Nanobody design against a bacterial family 4 glycosyl hydrolase

A phenylalanine projecting from a helix, with a strand running close by, is the landmark of this site. The target is a bacterial protein, possibly just one domain, from family 4 of the glycosyl hydrolases (alpha-galactosidases and 6-phospho-beta-glucosidases), and the binder is a nanobody. All structures and binding changes described here are computed, and none has been measured at the bench.

Target sequence: MNKITFMGAGSTVFVRNVLGDCMCTQSLRDWEFALYDIDPVRLQESFEIISAMNRTKGGHGKVTAYLGVENRKEALRGGPIRNQRHPSGPL

Starting nanobody: QVQLVESGGGLVQAGGSLRLSCAASGFTHKPQLMAWYRQAPGKEREWVAAIQFPDGTIKYADSVKGRFTISRDNAKNTVYLQMNSLKPEDTAVYYCYVISDEVYWGQGTQVTVSA

A model of the two together, with the target as the first chain:
Amino acid sequence: MNKITFMGAGSTVFVRNVLGDCMCTQSLRDWEFALYDIDPVRLQESFEIISAMNRTKGGHGKVTAYLGVENRKEALRGGPIRNQRHPSGPL
Amino acid sequence: QVQLVESGGGLVQAGGSLRLSCAASGFTHKPQLMAWYRQAPGKEREWVAAIQFPDGTIKYADSVKGRFTISRDNAKNTVYLQMNSLKPEDTAVYYCYVISDEVYWGQGTQVTVSA
Repeated sequence: MNKITFMGAGSTVFVRNVLGDCMCTQSLRDWEFALYDIDPVRLQESFEIISAMNRTKGGHGKVTAYLGVENRKEALRGGPIRNQRHPSGPL
Repeated sequence: QVQLVESGGGLVQAGGSLRLSCAASGFTHKPQLMAWYRQAPGKEREWVAAIQFPDGTIKYADSVKGRFTISRDNAKNTVYLQMNSLKPEDTAVYYCYVISDEVYWGQGTQVTVSA
């Protein structure tokens, strides 16, 4: 499963607009949208907004939440297989 | 249907203790995170404590650190909030909150701490 992770910003207008565009794009709308924050309130608020957007746009994506520095590596761990040297190149 | 059932609220004198429970059922997706929020009269709802599944990462609001302990029952989708050394400022409706596939809120349980 393909994944995009948003670090920190939480519920900012910028993150909302980017994910909204992803959810309107057929090749991206079924991705995992991972939200990471060290602040539990920003994480909760971001999750509410993004999961509501996902539902409104057809519910094709998977929204995940990662709290705290302990979960940062897991939040960034990509989809099924992604080599750090990127043999397929940037997409 | 998804259900969140809070219990354990009540009236207690300052310095006392209460234990809140939140039992989550009816989920088709496993909970990702469970949390406690509270809302005092005339104030916005504020976060109190959270526990992330499955690794059990725990966070507390500064105002409750050292007094409140969040925990879970590994056999159930149930979390607890042990509240010690209660103060009148802790008076609020306490809400259980769950992230799974969506966000779910409980109906709340009243905690009242008298001077």

Residues are numbered sequentially along each chain, with no antibody numbering scheme. The target's helical face presents that phenylalanine, Phe47, along with Pro40, Val41, Gln44, Glu48, Ser51 and Arg55. The nanobody covers it with CDR3 and the framework residues Tyr37, Trp47 and Trp105. CDR1 and CDR2 meet the target's strand, Val63 to Leu67, and CDR2 continues to the loop carrying Glu70 and Asn71. Each mutant is built on and compared with the baseline, the best design so far, and every swap is in the nanobody.

1. Pro31 to Ile, Lys59 to Asn and Val103 to Ser together are expected to reduce affinity sharply. In the baseline, Lys59 of CDR2 rests on the target's Leu67 and forms a salt bridge with Glu70, while Val103 of CDR3 lies against the target's Phe47 and Glu48. Pro31 has no consistent contact. The mutant cannot be placed reliably, and either the lost charge or the lost nonpolar surface could be responsible.

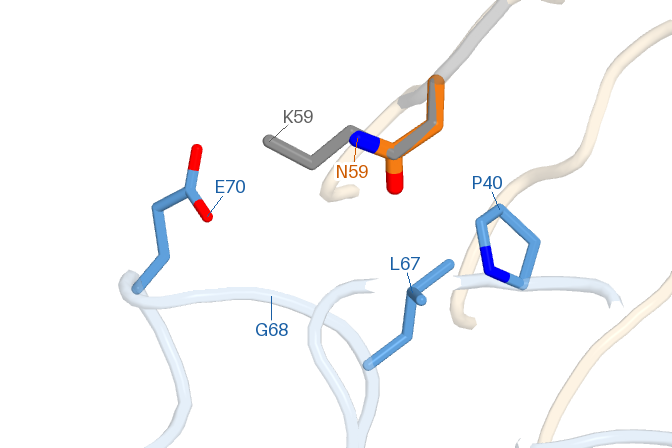
Lys59 to Asn, overlaid on the baseline's pose near the target's Leu67 and Glu70, with the old side chain gray, the new one orange and target residues blue. Each close-up shows one of several predicted models, with close polar atoms joined by dashes; only those that persist from model to model count as bonds in the text.

2. With Lys59 to Asn alone, the nanobody is predicted to bind far more weakly. Again no dependable pose emerges, so this swap is enough to unsettle the starting design. Lysine offers a hydrocarbon stem to the target's Leu67 and a positive tip to Glu70, and the shorter, neutral asparagine is presumably a poor substitute for both.

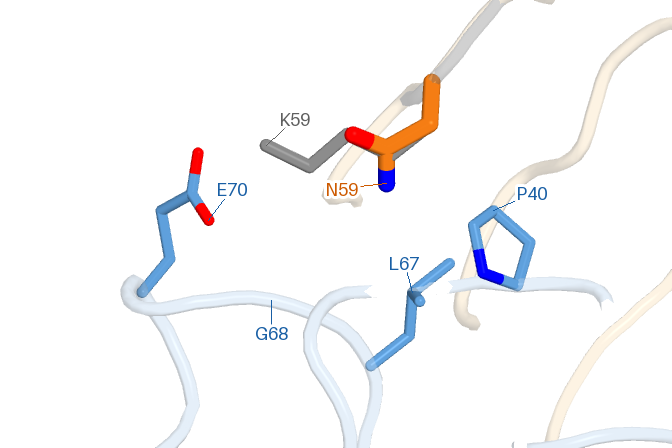
Lys59 to Asn, overlaid on the baseline's pose beside the target's Pro40, Leu67, Gly68 and Glu70.

3. Glu102 to Pro is expected to reduce affinity. This CDR3 glutamate pairs with the target's Arg55, and the mutant's placement is uncertain. Proline removes the charge, but it also restricts the backbone and lacks an amide hydrogen, so the cost may lie in the loop's shape more than in the salt bridge.

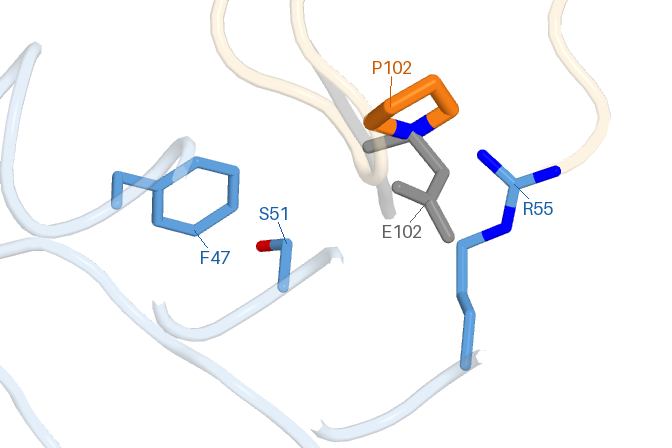
Glu102 to Pro, with the target's Phe47, Ser51 and Arg55.

4. Changing Gln32 to Ile gives a mutant predicted to bind much more weakly. From CDR1, the glutamine hydrogen-bonds to the backbone of the target's Val63 and Ala65 and leans on Thr64. An isoleucine side chain cannot satisfy the polar groups along a strand, which probably explains why no convincing complex forms.

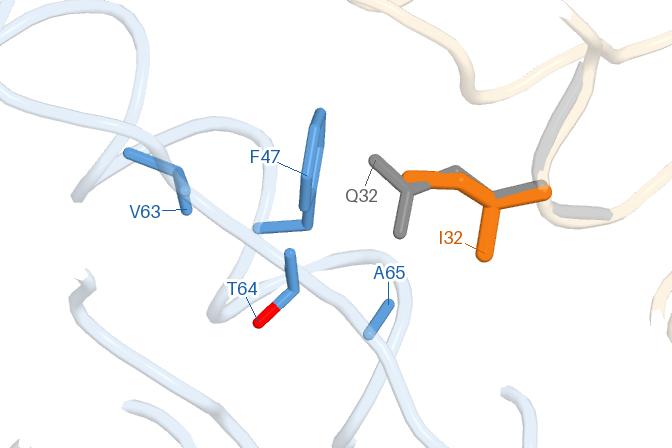
Gln32 to Ile, overlaid on the baseline's pose by the target's Phe47, Val63, Thr64 and Ala65.

5. Ser100 to Trp leaves predicted affinity essentially unchanged. The serine only grazes the target's Phe47, and the much larger tryptophan does no more. This CDR3 position seems to have room for bulk but little to gain from it, and the serine stays.

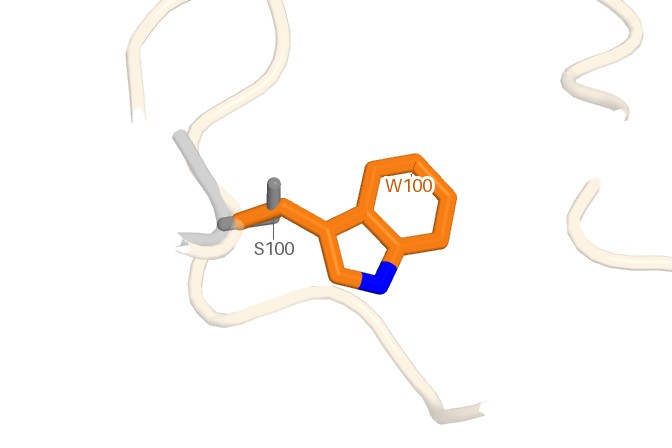
Ser100 to Trp, with no target residue near enough to be drawn.

6. A mutant combining Leu33 to Phe, Asp55 to Asn and Ile99 to Val is predicted to bind more weakly. In the baseline, Leu33 sits on the target's Leu67, Ile99 spans the target's Phe47 and Ala65, and Asp55 just brushes the target's Asn71. Enlarging one hydrophobic side chain and trimming another may spoil a close fit, but without a trustworthy pose the effects cannot be separated.

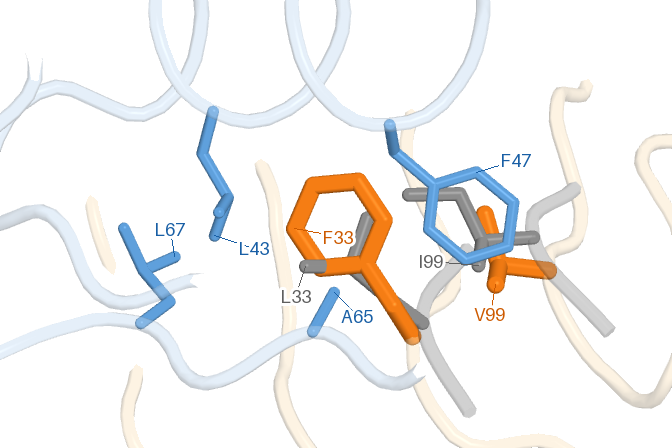
Ile99 to Val and Leu33 to Phe, among the target's Leu43, Phe47, Ala65 and Leu67.

7. Leu33 to Tyr, Glu102 to Asn and Val103 to Ile are expected to reduce affinity greatly. The original residues meet the target at Leu67, at Arg55, and at Phe47 and Glu48, respectively, and the mutant finds no settled orientation. An aromatic ring at nanobody position 33 again accompanies a loss, though crowding at 103 or the change at 102 could matter as much.

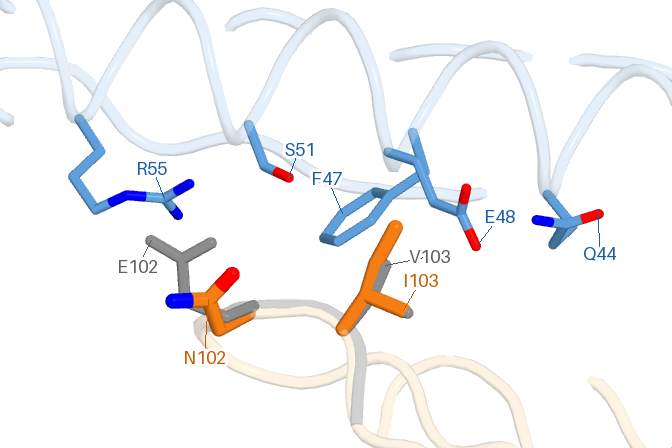
Val103 to Ile and Glu102 to Asn, overlaid on the baseline's pose along the target's Gln44, Phe47, Glu48 and Arg55.

8. Carrying Gln52 to Asp, Glu102 to Asp and Val103 to Ala, the nanobody is predicted to bind far more weakly. Gln52 of CDR2 hydrogen-bonds to the backbone of the target's Ala65 and Leu67, and aspartate is shorter and cannot donate such bonds. The other swaps shorten the reach to the target's Arg55 and thin the cover over Phe47. Any of these could account for the poorly defined complex.

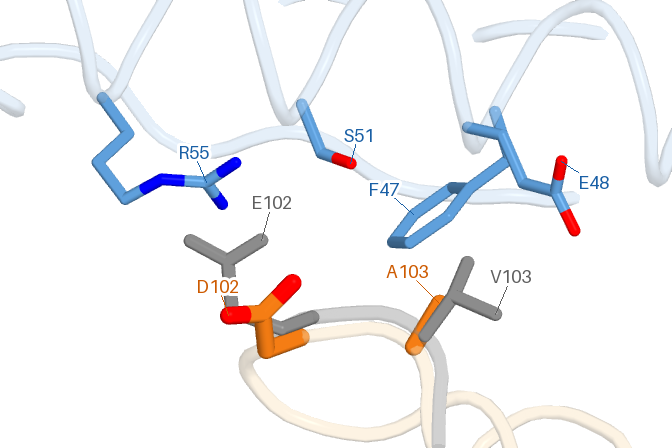
Glu102 to Asp and Val103 to Ala, overlaid on the baseline's pose near the target's Phe47, Glu48 and Arg55.

9. For Gln32 to Lys, Asp55 to Ile and Ser100 to Thr, a large drop in affinity is expected. Asp55 and Ser100 make only glancing contacts, with the target's Asn71 and Phe47, so suspicion falls on Gln32. Lysine can donate hydrogen bonds to the target's strand but cannot accept them as an amide does. That remains an inference, since the swaps come together and the pose is unreliable.

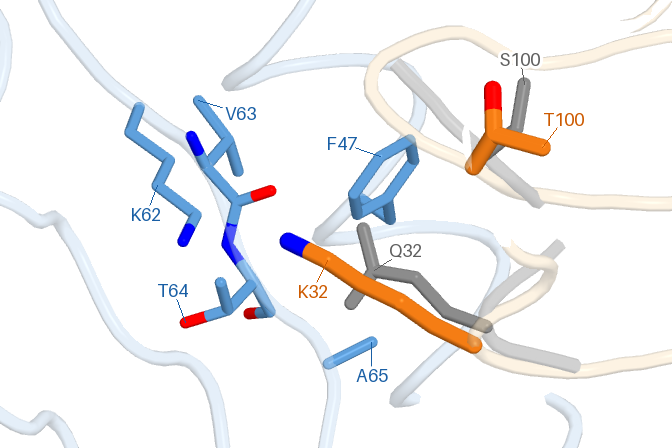
Gln32 to Lys and Ser100 to Thr, overlaid on the baseline's pose beside the target's Phe47 and Lys62 through Ala65.

10. Thr57 to Arg is predicted to make binding much weaker. The threonine nestles against the target's Glu70 and hydrogen-bonds to Asn71. Arginine might seem a natural partner for the glutamate, yet the mutant has no well-defined pose. The likely reason is that a long side chain does not fit where CDR2 comes so close to the target's loop.

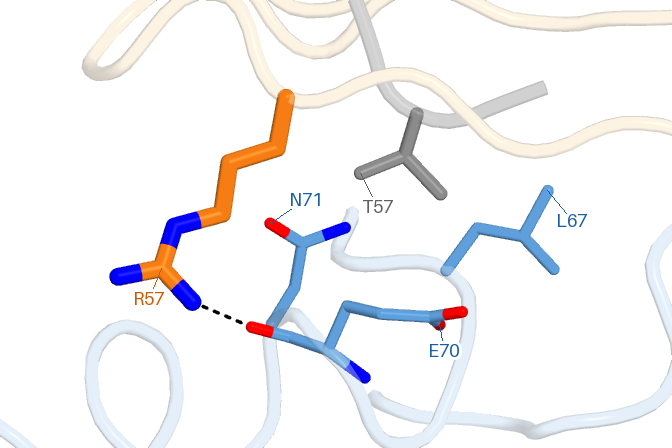
Thr57 to Arg, with the target's Leu67, Glu70 and Asn71.

11. Pro31 to Ile, Asp55 to Ser and Lys59 to Asn together are expected to enhance affinity. Ser55 hydrogen-bonds to the target's Asn71, which the aspartate only skimmed, and the nanobody's Gln52 now rests against Asn71 too. There are costs: Asn59 gives up the salt bridge to the target's Glu70 and scarcely reaches Leu67, Thr57 loses its bond to Asn71, and framework Trp47 leaves the target's Val41. Since Asn59 alone was damaging, the other swaps evidently more than compensate. Ser55 is the visible candidate, but Ile31, which has no lasting contact, could act through the shape of CDR1. All three swaps enter the baseline.

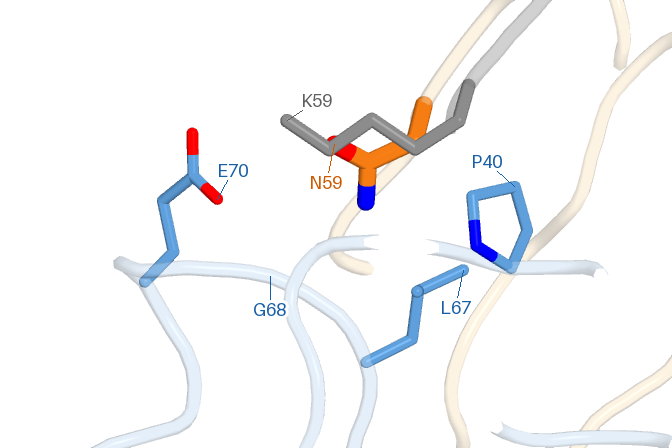
Lys59 to Asn, with the target's Pro40, Leu67, Gly68 and Glu70.

12. The mutant with Gln32 to Glu, Asn59 to Asp and Asp101 to Tyr is predicted to bind much more weakly. Glutamate keeps the shape of Gln32 but loses the amide that can donate to the target's backbone. Asp59, replacing a residue that hardly reaches the target's Leu67, would bring negative charge near Glu70. Asp101 only skirts the target's Phe47 and Ser51. The new acids are plausible culprits, though there is no credible pose to check.

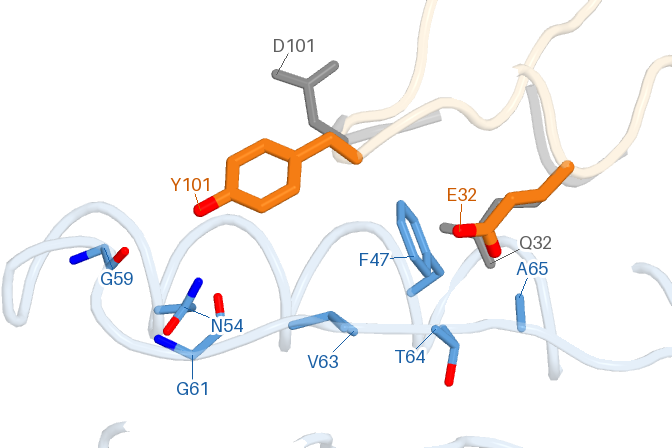
Gln32 to Glu and Asp101 to Tyr, overlaid on the baseline's pose near the target's Phe47, Asn54, Val63, Thr64 and Ala65.

13. Gln32 to Glu, this time with Thr57 to Asn and Tyr97 to His, is expected to reduce affinity severely. Thr57 had been lying against the target's Glu70 and Tyr97 against Gln44, and the new complex is too uncertain to interpret. Blame cannot be assigned, but every mutant that replaces Gln32 has fared badly, consistent with a need for its bonds to the strand.

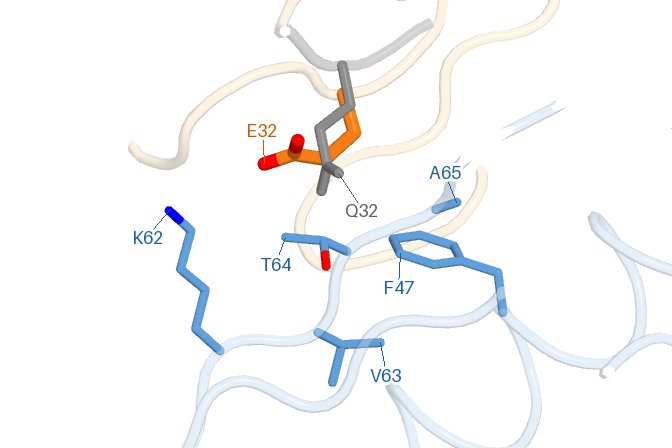
Gln32 to Glu, facing the target's Phe47, Lys62, Val63, Thr64 and Ala65.

14. With Asn59 to Lys, a return to the original residue, the nanobody is predicted to bind more tightly. The lysine regains its contact with the target's Leu67 and its salt bridge to Glu70, and Thr57 bonds to Asn71 again. These gains apparently outweigh the loss of Gln52's packing on the target's Asn71 and of Trp105's hydrogen bond to Glu48. So the gain in mutant 11 seems to have come despite Asn59. Lys59 joins Ile31 and Ser55 in the baseline.

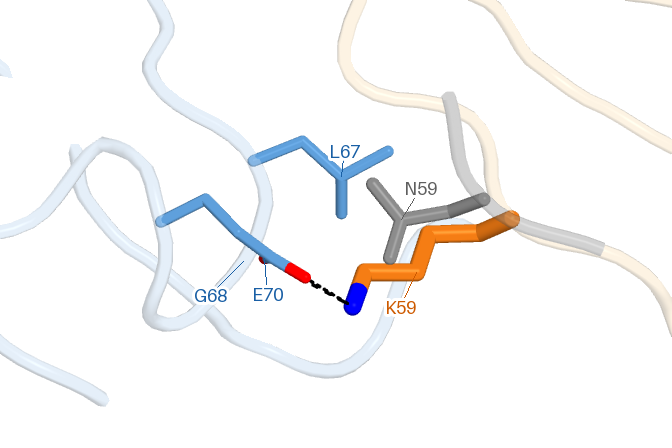
Asn59 to Lys, next to the target's Leu67, Gly68 and Glu70.

15. Tyr97 to Ser, Asp101 to Glu and Glu102 to Lys, all in CDR3, are expected to enhance affinity. Ser97 hydrogen-bonds to the target's Gln44 where the tyrosine simply lay against it. The nanobody's Ile99 and Val103 now reach Gln44 as well, perhaps because removing the ring lets the loop settle closer. Glu101 stays marginal, lightly touching the target's Phe47, Ser51 and Arg55. Lys102 trades the salt bridge for packing against Arg55, so that ion pair is dispensable here. No single swap can be credited, and all three are carried forward.

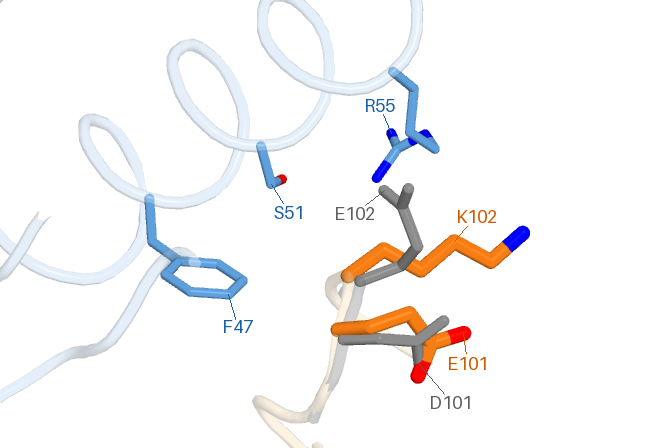
Glu102 to Lys and Asp101 to Glu, with the target's Phe47, Ser51 and Arg55.

16. Introducing Leu33 to Arg, Ser100 to Glu and Lys102 to Tyr yields a mutant predicted to bind far more weakly. Arginine puts a charge where leucine met the target's Leu67, and glutamate adds another where serine grazed Phe47 and Val63. Tyrosine replaces the flexible chain that lay along the target's Arg55. Charge against nonpolar surface is a reasonable explanation, but the mutant's placement is too doubtful to confirm it.

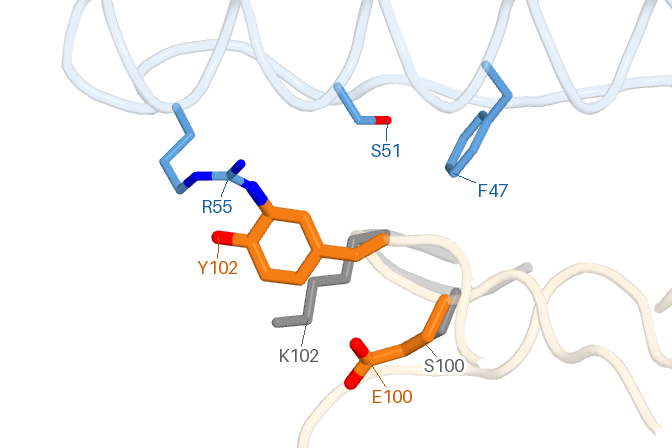
Lys102 to Tyr and Ser100 to Glu, near the target's Phe47, Ser51 and Arg55.

17. Glu101 to Asp makes no appreciable difference to expected affinity. Both acids sit at the fringe of the target's Phe47, Ser51 and Arg55. Because this undoes one swap from mutant 15, that gain probably belongs to Ser97, Lys102 or both. The baseline keeps Glu101.

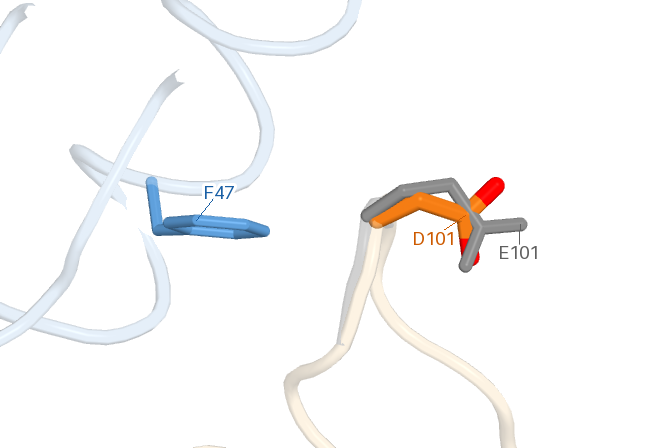
Glu101 to Asp, beside the target's Phe47.

18. With Glu101 to Phe, the nanobody is predicted to bind about as tightly as before. The ring lies against the target's Arg55, which the glutamate hardly reached, and aromatic rings often pair well with arginine. Here the added contact brings no evident benefit, perhaps because it is at the rim of the interface, and the swap is not kept.

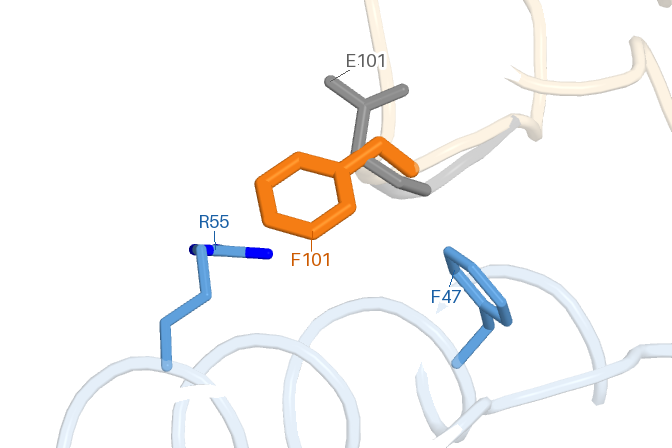
Glu101 to Phe, with the target's Phe47 and Arg55.

19. Ser55 to Thr is expected to leave affinity much the same. Threonine preserves the hydrogen bond to the target's Asn71, suggesting that the hydroxyl does the work and the extra methyl group is simply tolerated. Ser55 remains.

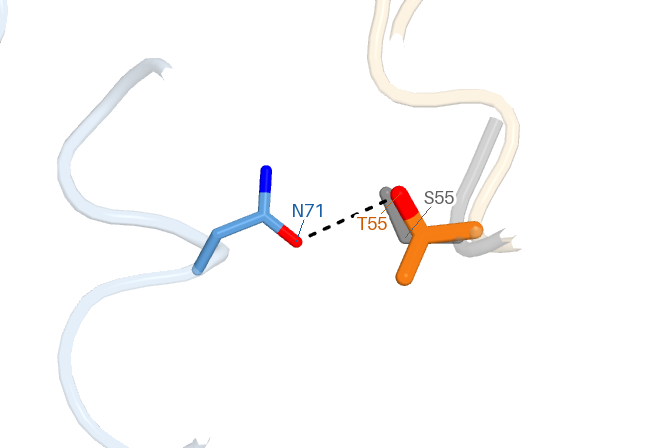
Ser55 to Thr, next to the target's Asn71.

The best design overall is mutant 15, which differs from the start by Pro31 to Ile, Asp55 to Ser, Tyr97 to Ser, Asp101 to Glu and Glu102 to Lys. It is predicted to bind far more tightly than the starting nanobody, although confidence in its modelled interface is only moderate.

Final nanobody: QVQLVESGGGLVQAGGSLRLSCAASGFTHKIQLMAWYRQAPGKEREWVAAIQFPSGTIKYADSVKGRFTISRDNAKNTVYLQMNSLKPEDTAVYYCSVISEKVYWGQGTQVTVSA

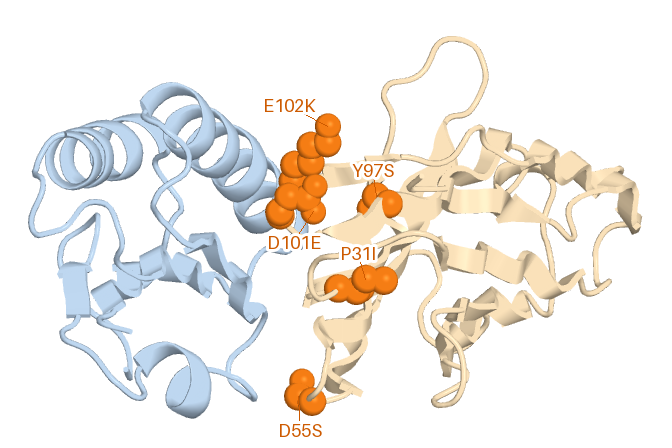
The whole final complex, with the target pale blue, the nanobody pale orange and the side chains that differ from the start as orange spheres.

Along the target's strand, the predictions favor neutral amides that can bond to backbone, supplied by the nanobody's Gln32 and Gln52. At the target's loop they favor Lys59, long enough to lie on Leu67 and reach Glu70, with small hydroxyl side chains at nanobody positions 55 and 57 to meet Asn71. The clearest single-swap evidence is for Gln32, Thr57 and Lys59.

Between strand and helix, the predictions favor aliphatic residues of moderate size: Leu33 on the target's Leu67, and Ile99 and Val103 around Phe47, though these were only varied alongside other swaps. The target's Gln44 takes hydrogen bonds from Ser97 and framework Tyr37, while the nanobody's Trp47 covers Pro40 and Val41. The target's Arg55 does not appear to need an acidic partner, and nanobody positions 100 and 101 accept large rings without benefit.

The swaps to avoid, on these predictions, are any replacement of Gln32, arginine at 57, a short side chain in place of Lys59, and proline at 102. With less certainty, they also argue against aromatic or charged residues at 33 and against resizing Ile99 or Val103.